User: The target is the bacterial transcriptional regulator MraZ: MPDKDAIFGGEHPSTIDSKGRTCIPARFREALVQAFADERFVMTKARPISLGGERYARGLSVYPLSAWNDIKRRALANEGGYTSTQLDSIKRQFLNPAVECLADKLGRVLIPPSLRSHAGLERELWFVGMDGRFDIWSRDTYDRVNDQDEQNLPADLTAIGF

The starting minibinder is: MKVKAKYYEDYGAYELEVVDDDGTVYTLAVFRDDEENVIHVYVDSLETGYEKFFHLDAEEFEGAETPEEALEIVVERAAELFENQ

Structure prediction before any mutation:
């Protein structure tokens, strides 16, 4: 039985080799089996995070296959009520680049060159749990995202116990 | 410390099970990057939540004449990381 609050959690350092292979965290691979009964997942571009001006932090997002199929179904049905221009952008940014993946027996996946280049992935990576998905960031990009999040925190966090 | 090794020919890589003196089981996935002449190692223990990675540059394993000798170097380096957790 999956733990809803901890499906994909935590920050997990990893590395990527010159061919684009990286190890999916063992904890995340375990969650795919236990919570979704399917080790297949989909990798695509993460939603870009504005860093101010025209600069963006770019990374990857990874969804269990069933979660991705739900996202795709909702997008194609236009459940968000988007304009046709917005839907085309969603298709080009997120649906068309999506790649179905399966890690090998040792937990490695190949990140395709186009996605690797998009996210600037070299050597050191962070795998970051986001409950129902996980994201992949280069170390440098994740540092910038964290710096910005520090500045964007609400002034009052006591409602959640900080 | 006990070590078991399994080679996966399809992936050109080893999986090691390392059991430390306290009985904690670690899994090591060991991959060679021939283009950069580097050995990448990912270490995890699901029971404890331990996760680390490291690599060996060419000079760190150039004295290894067999895969077994290279794996011994990998295990020694991993043991140093276990001591720092």
């Amino acid at each position: 039985m999956p733990d809803k609050d901890a499906i994909f959690g935590g920050e997990h350092p990893s590395t990527i080799d010159s061919k684009g292979r990286t190890c999916i965290p063992a904890r995340f691979r375990e969650a795919l089996v236990q919570a979704f009964a399917d080790e297949r997942f989909v990798m695509t571009k993460a939603r870009p995070i504005s860093l101010g001006g025209e600069r963006y932090a770019r990374g990857l997002s990874v969804y269990p296959l069933s979660a991705w199929n739900d996202i795709k179904r909702r997008a194609l049905a236009n459940e968000g009520g988007y304009t046709s221009t917005q839907l085309d952008s969603i298709k080009r940014q997120f649906l068309n680049p999506a790649v179905e993946c399966l890690a090998d027996k040792l937990g490695r996946v190949l990140i395709p060159p186009s996605l690797r280049s998009h996210a600037g992935l070299e050597r050191e990576l962070w795998f970051v749990g986001m409950d129902g998905r996980f994201d992949i960031w280069s170390r440098d990009t994740y540092d910038r995202v964290n710096d910005q999040d520090e500045q964007n925190l609400p002034a009052d966090l006591t409602a959640i116990g900080f | 410390m006990k070590v078991k090794a399994k080679y996966y020919e399809d992936y050109g890589a080893y999986e090691l099970e390392v059991v430390d003196d306290d009985g904690t089981v670690y899994t090591l996935a060991v991959f060679r990057d021939d283009e950069e002449n580097v050995i990448h190692v990912y270490v995890d223990s699901l029971e404890t939540g331990y996760e680390k990675f490291f690599h060996l540059d060419a000079e760190e394993f150039e004295g290894a004449e067999t895969p077994e000798e290279a794996l011994e170097i990998v295990v020694e380096r991993a043991a140093e990381l276990f001591e720092n957790q």

How does it sit?

Expert: Mostly with its strands against MraZ. The binder's Tyr8, Tyr11 and Glu15 meet the target's 104–106 loop, Phe31 and Tyr42 cover the target's Cys23, and Phe53 lies along target residues 13–15. All structures and binding effects here come from prediction, not laboratory measurement.

User: What is the verdict on changing the binder's glutamate 35 to arginine and leucine 46 to phenylalanine?

Expert: Detrimental to predicted binding. In the binder's loops, Glu35 hydrogen-bonds to the target's Ser18 and Leu46 touches its Ala26. The bulkier pair yields no reliable pose, leaving the cause unclear.

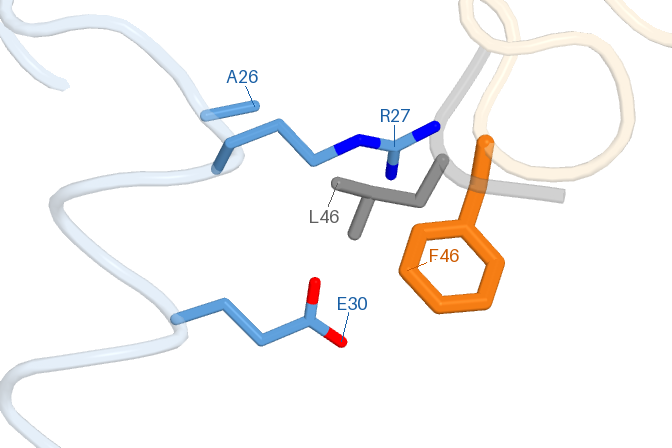
Leucine 46 to phenylalanine near the target's Ala26, Arg27 and Glu30, with the old side chain gray, the new one orange and target residues blue. These views use one predicted model apiece and draw its polar contacts as dashes; the text counts only contacts that most of the models share.

User: Do glutamate 36 to aspartate and glutamate 51 to arginine outperform the start?

Expert: No, they are predicted to underperform badly, with no dependable pose. Shortening Glu36 may break its salt bridge to the target's Arg123, while reversing Glu51's charge may upset its hydrogen bond to the target's His12.

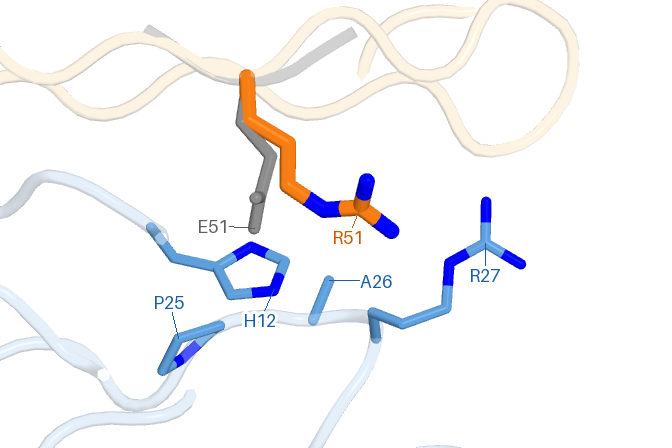
Glutamate 51 to arginine, laid onto the earlier pose, near the target's His12 and Pro25.

User: Are glutamate 35 to asparagine and histidine 40 to serine favorable?

Expert: Unfavorable, the predictions say, and the placement is uncertain. Both side chains shrink, so they may fall short of the target: Ser18 for position 35, Thr15 and Asp17 for strand position 40.

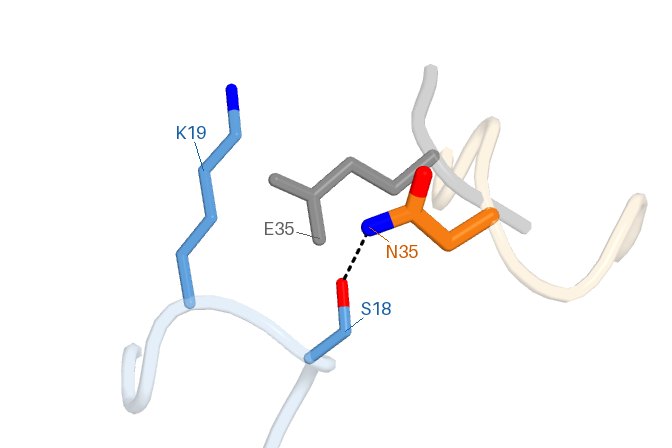
Glutamate 35 to asparagine near the target's Ser18 and Lys19.

User: After glutamate 35 to tryptophan and glutamate 51 to glutamine, does it attach better?

Expert: It is expected to attach less well. Two acids that hydrogen-bond to the target's Ser18 and His12 are replaced, but without a trustworthy pose neither change can be singled out. The starting design stays.

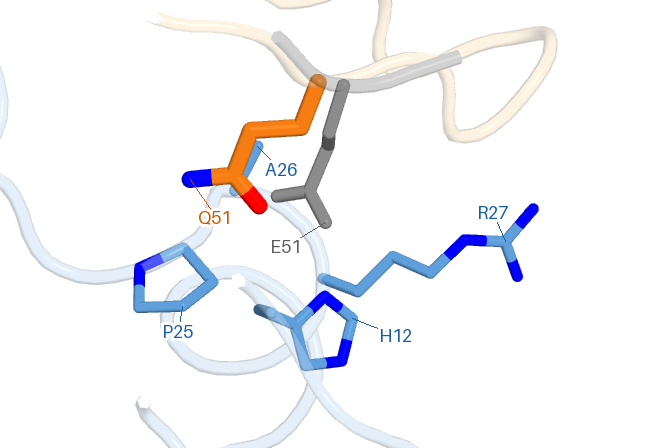
Glutamate 51 to glutamine near the target's His12 and Pro25.

User: Is the binder improved by phenylalanine 31 to tryptophan and isoleucine 39 to valine?

Expert: It appears so, with a large predicted gain, and both carry forward. On the third strand, Trp31 keeps the target's Cys23 and Arg108, gives up Leu106 and adds a hydrogen bond to Asp17. Its ring NH, which phenylalanine lacks, plausibly helps, since position 39 has no steady contact either way. The binder's Tyr42 also gains a hydrogen bond to the target's Ala26 backbone.

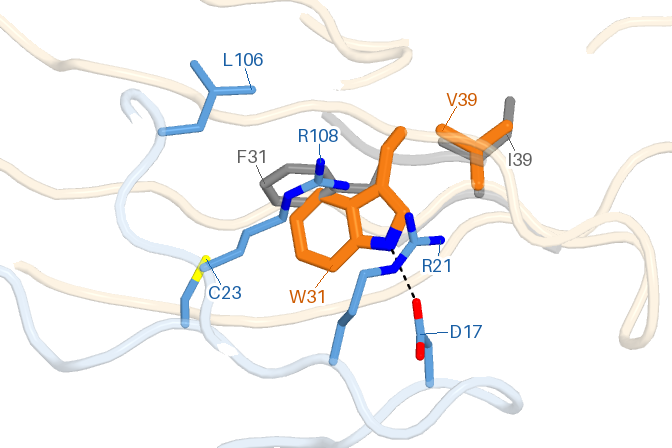
Phenylalanine 31 to tryptophan, with isoleucine 39 to valine, and the target's Asp17, Cys23 and Arg108.

User: And the verdict on tyrosine 14 to asparagine with phenylalanine 53 to aspartate?

Expert: Strongly detrimental in the predictions, with no credible pose. Tyr14 only grazes the target's Leu106, whereas Phe53 covers its Ser14, Thr15 and Cys23. Swapping that broad ring for a small charge is the likelier problem.

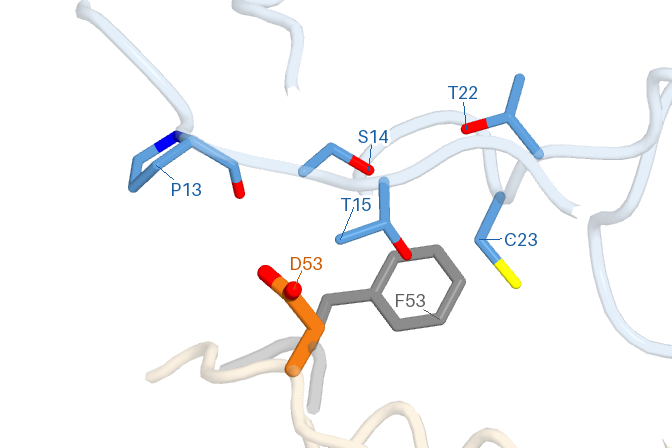
Phenylalanine 53 to aspartate, laid onto the earlier pose, near the target's Ser14, Thr15 and Cys23.

User: Do alanine 13 to aspartate and tryptophan 31 to tyrosine beat the best design so far?

Expert: No, computed binding is far worse and the pose unresolved. Tyrosine may not reproduce Trp31's bond to the target's Asp17, and a charge may fit poorly where Ala13 brushes the target's Leu106 and Arg108.

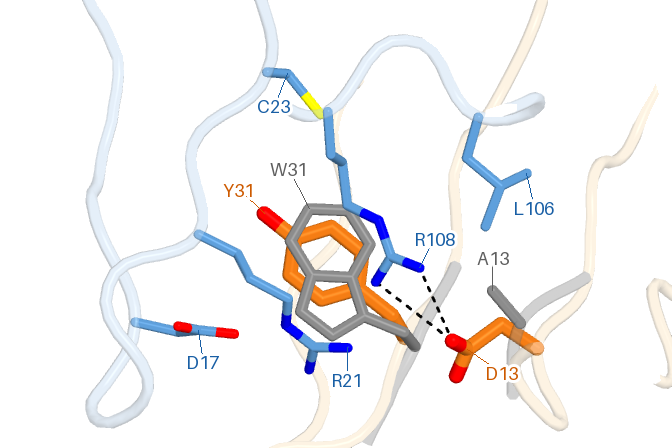
Tryptophan 31 to tyrosine and alanine 13 to aspartate near the target's Asp17, Leu106 and Arg108.

User: Are tyrosine 42 to phenylalanine and proline 67 to valine favorable?

Expert: Highly unfavorable, as modelled. Lacking the hydroxyl, Phe42 still touches the target's Cys23 but loses the bond to Ala26. The binder's Glu36 also loses its salt bridge. Position 67 has no steady target contact, though changing it could disturb its helix.

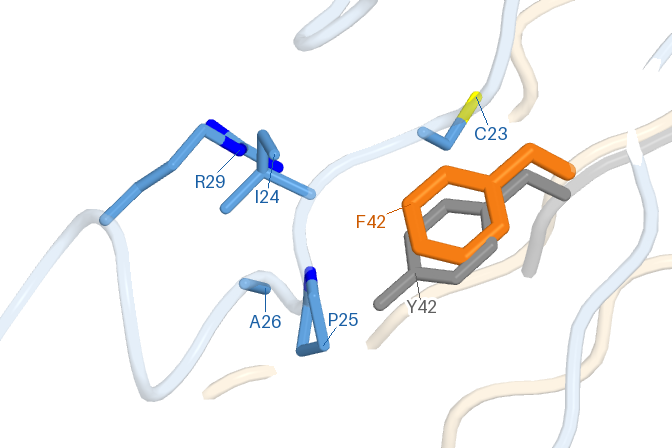
Tyrosine 42 to phenylalanine near the target's Cys23 and Ala26.

User: Does it attach better after tyrosine 11 to phenylalanine and phenylalanine 53 to leucine?

Expert: No, predicted attachment is much weaker. Phe11 preserves tyrosine's contacts, but Leu53 keeps only the target's Thr15, losing Ser14 and Cys23. That suggests position 53 needs a ring's breadth as well as hydrophobicity.

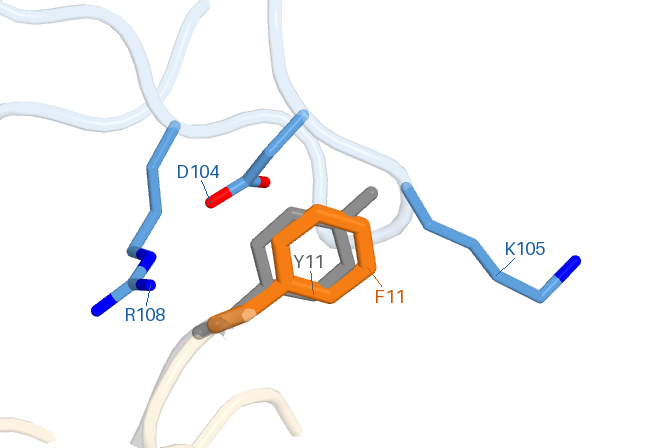
Tyrosine 11 to phenylalanine near the target's Asp104, Lys105 and Arg108.

User: Do glutamate 51 to threonine and histidine 55 to phenylalanine improve it?

Expert: Predicted binding improves, and both are kept. On the fifth strand, the shorter Thr51 still hydrogen-bonds to the target's His12. Phe55 rests against the target's Thr15 and Arg123, where histidine only skimmed Arg123, so fuller packing may contribute. Elsewhere, the binder's His40 gains a hydrogen bond to Thr15, and Tyr42 loses its bond to Ala26.

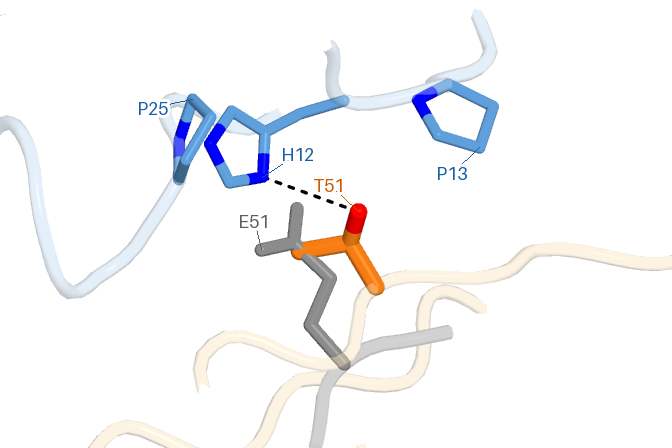
Glutamate 51 to threonine near the target's His12, Pro13 and Pro25.

User: What is the verdict on tyrosine 11 to leucine and tyrosine 42 to phenylalanine?

Expert: Beneficial by prediction, giving a new best design so far. Leu11 trades the target's Lys105 for the hydrophobic Leu106, keeping Asp104 and the backbone bond to Arg108. Phe42 retains the target's Ser14 and Cys23, and the binder's Asp44 gains a salt bridge to Arg29. Unlike in the earlier step, Tyr42's hydroxyl has no target bond to lose, which may explain the different result.

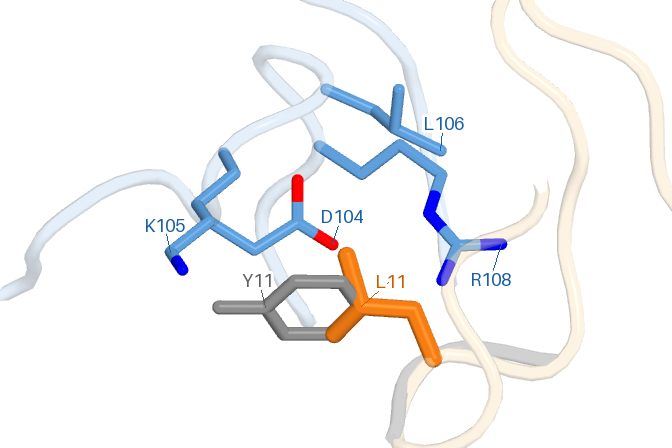
Tyrosine 11 to leucine near the target's Asp104, Lys105, Leu106 and Arg108.

User: Do glutamate 15 to glutamine and valine 75 to alanine outperform that design?

Expert: No, they are predicted to perform alike, so neither is kept. Gln15 touches the target's Leu106 as glutamate does, suggesting the charge matters little. Helix position 75 makes no steady contact.

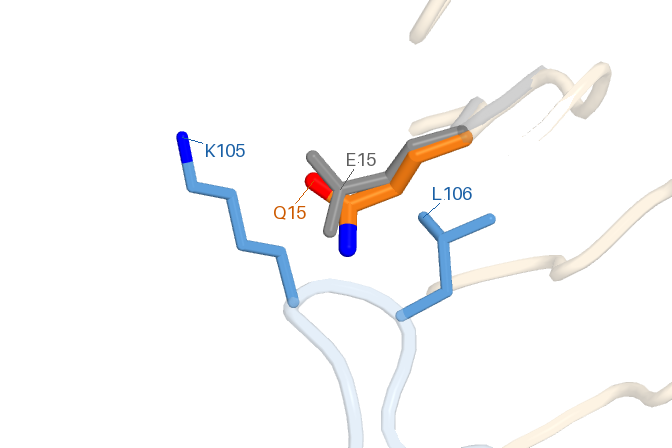
Glutamate 15 to glutamine near the target's Lys105 and Leu106.

User: Are glutamate 36 to glutamine and aspartate 44 to alanine favorable?

Expert: Very unfavorable for computed binding. Neutral Gln36 touches the target's Ser18 instead of pairing with Arg123. Ala44 loses both the salt bridge to the target's Arg29 and the bond to Ala26's backbone. Either lost acid could be responsible.

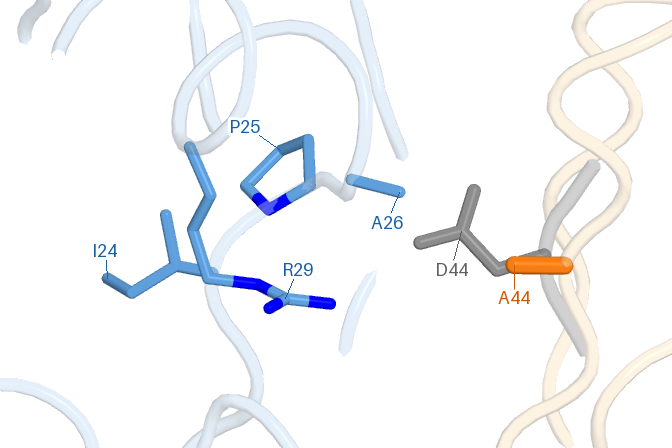
Aspartate 44 to alanine near the target's Ala26 and Arg29.

User: After tyrosine 8 to glutamate and leucine 11 to glutamate, does it attach better?

Expert: No, far less well in the predictions. Both positions lose steady contact with the target's 104–106 loop, and the backbone bond to Arg108 goes. Acids probably suit Leu106 poorly and may be repelled by Asp104.

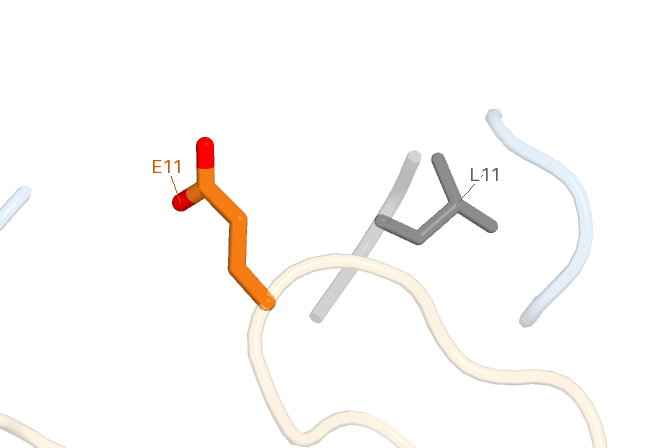
Leucine 11 to glutamate, with the old binder laid onto the new pose and no target residue close enough to draw.

User: Is it improved by glutamate 15 to isoleucine and aspartate 33 to asparagine?

Expert: Apparently not; modelled binding drops sharply and no convincing pose emerges. Asp33 hydrogen-bonds to the side chain and backbone of the target's Ser18, which an amide may do less well. Branched Ile15 might also fit awkwardly against the target's Leu106.

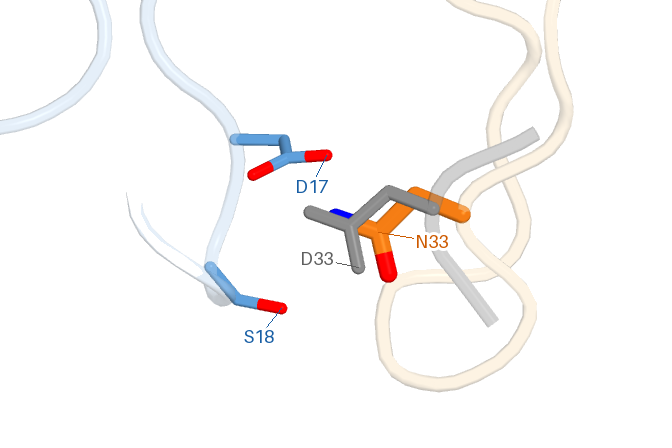
Aspartate 33 to asparagine, laid onto the earlier pose, near the target's Asp17 and Ser18.

User: And the verdict on glutamate 36 to glutamine with aspartate 44 to leucine?

Expert: Heavily detrimental to expected binding. Leu44 still touches the target's Ala26, but the hydrogen bond and both salt bridges disappear, and the binder's Leu46 lets go of the target's Arg27. Nonpolar bulk does not seem to make up for the missing charges.

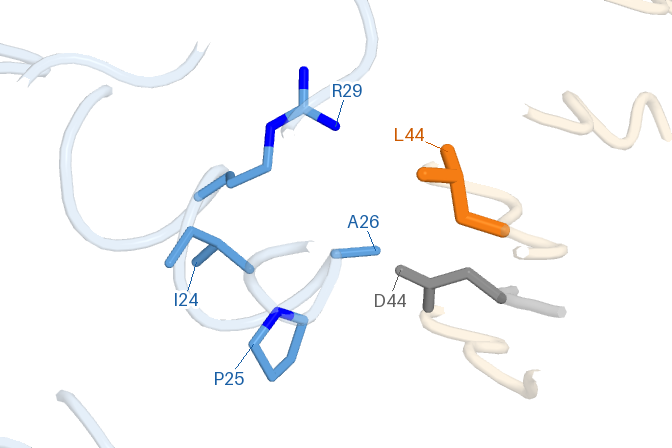
Aspartate 44 to leucine near the target's Ala26 and Arg29.

User: Which design is best overall?

Expert: The one carrying Leu11, Trp31, Val39, Phe42, Thr51 and Phe55, predicted to bind far better than the start, with a confidently modelled interface: MKVKAKYYEDLGAYELEVVDDDGTVYTLAVWRDDEENVVHVFVDSLETGYTKFFFLDAEEFEGAETPEEALEIVVERAAELFENQ

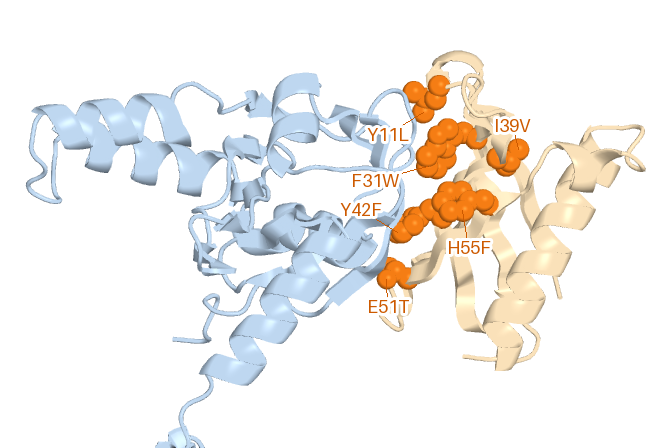
The final complex, with the target pale blue, the binder pale orange and side chains that differ from the start as orange spheres.

User: So what does MraZ want from a binder?

Expert: The predictions favor an aromatic core: Trp31 reaching the target's Asp17, Cys23 and Arg108, Phe42 over Cys23, and Phe53 and Phe55 beside Thr15. They also favor Tyr8 and Leu11 against the target's Leu106, with His40 and Thr51 hydrogen-bonding to its Thr15 and His12.

Around that core they favor acids: Asp33 and Glu35 at the target's Ser18, Glu36 at Arg123, and Asp44 at Arg29. They disfavor replacing those acids, shrinking the rings at 31 or 53, and putting acids at 8 and 11. Every step pairs two changes, so each single-position preference remains an inference.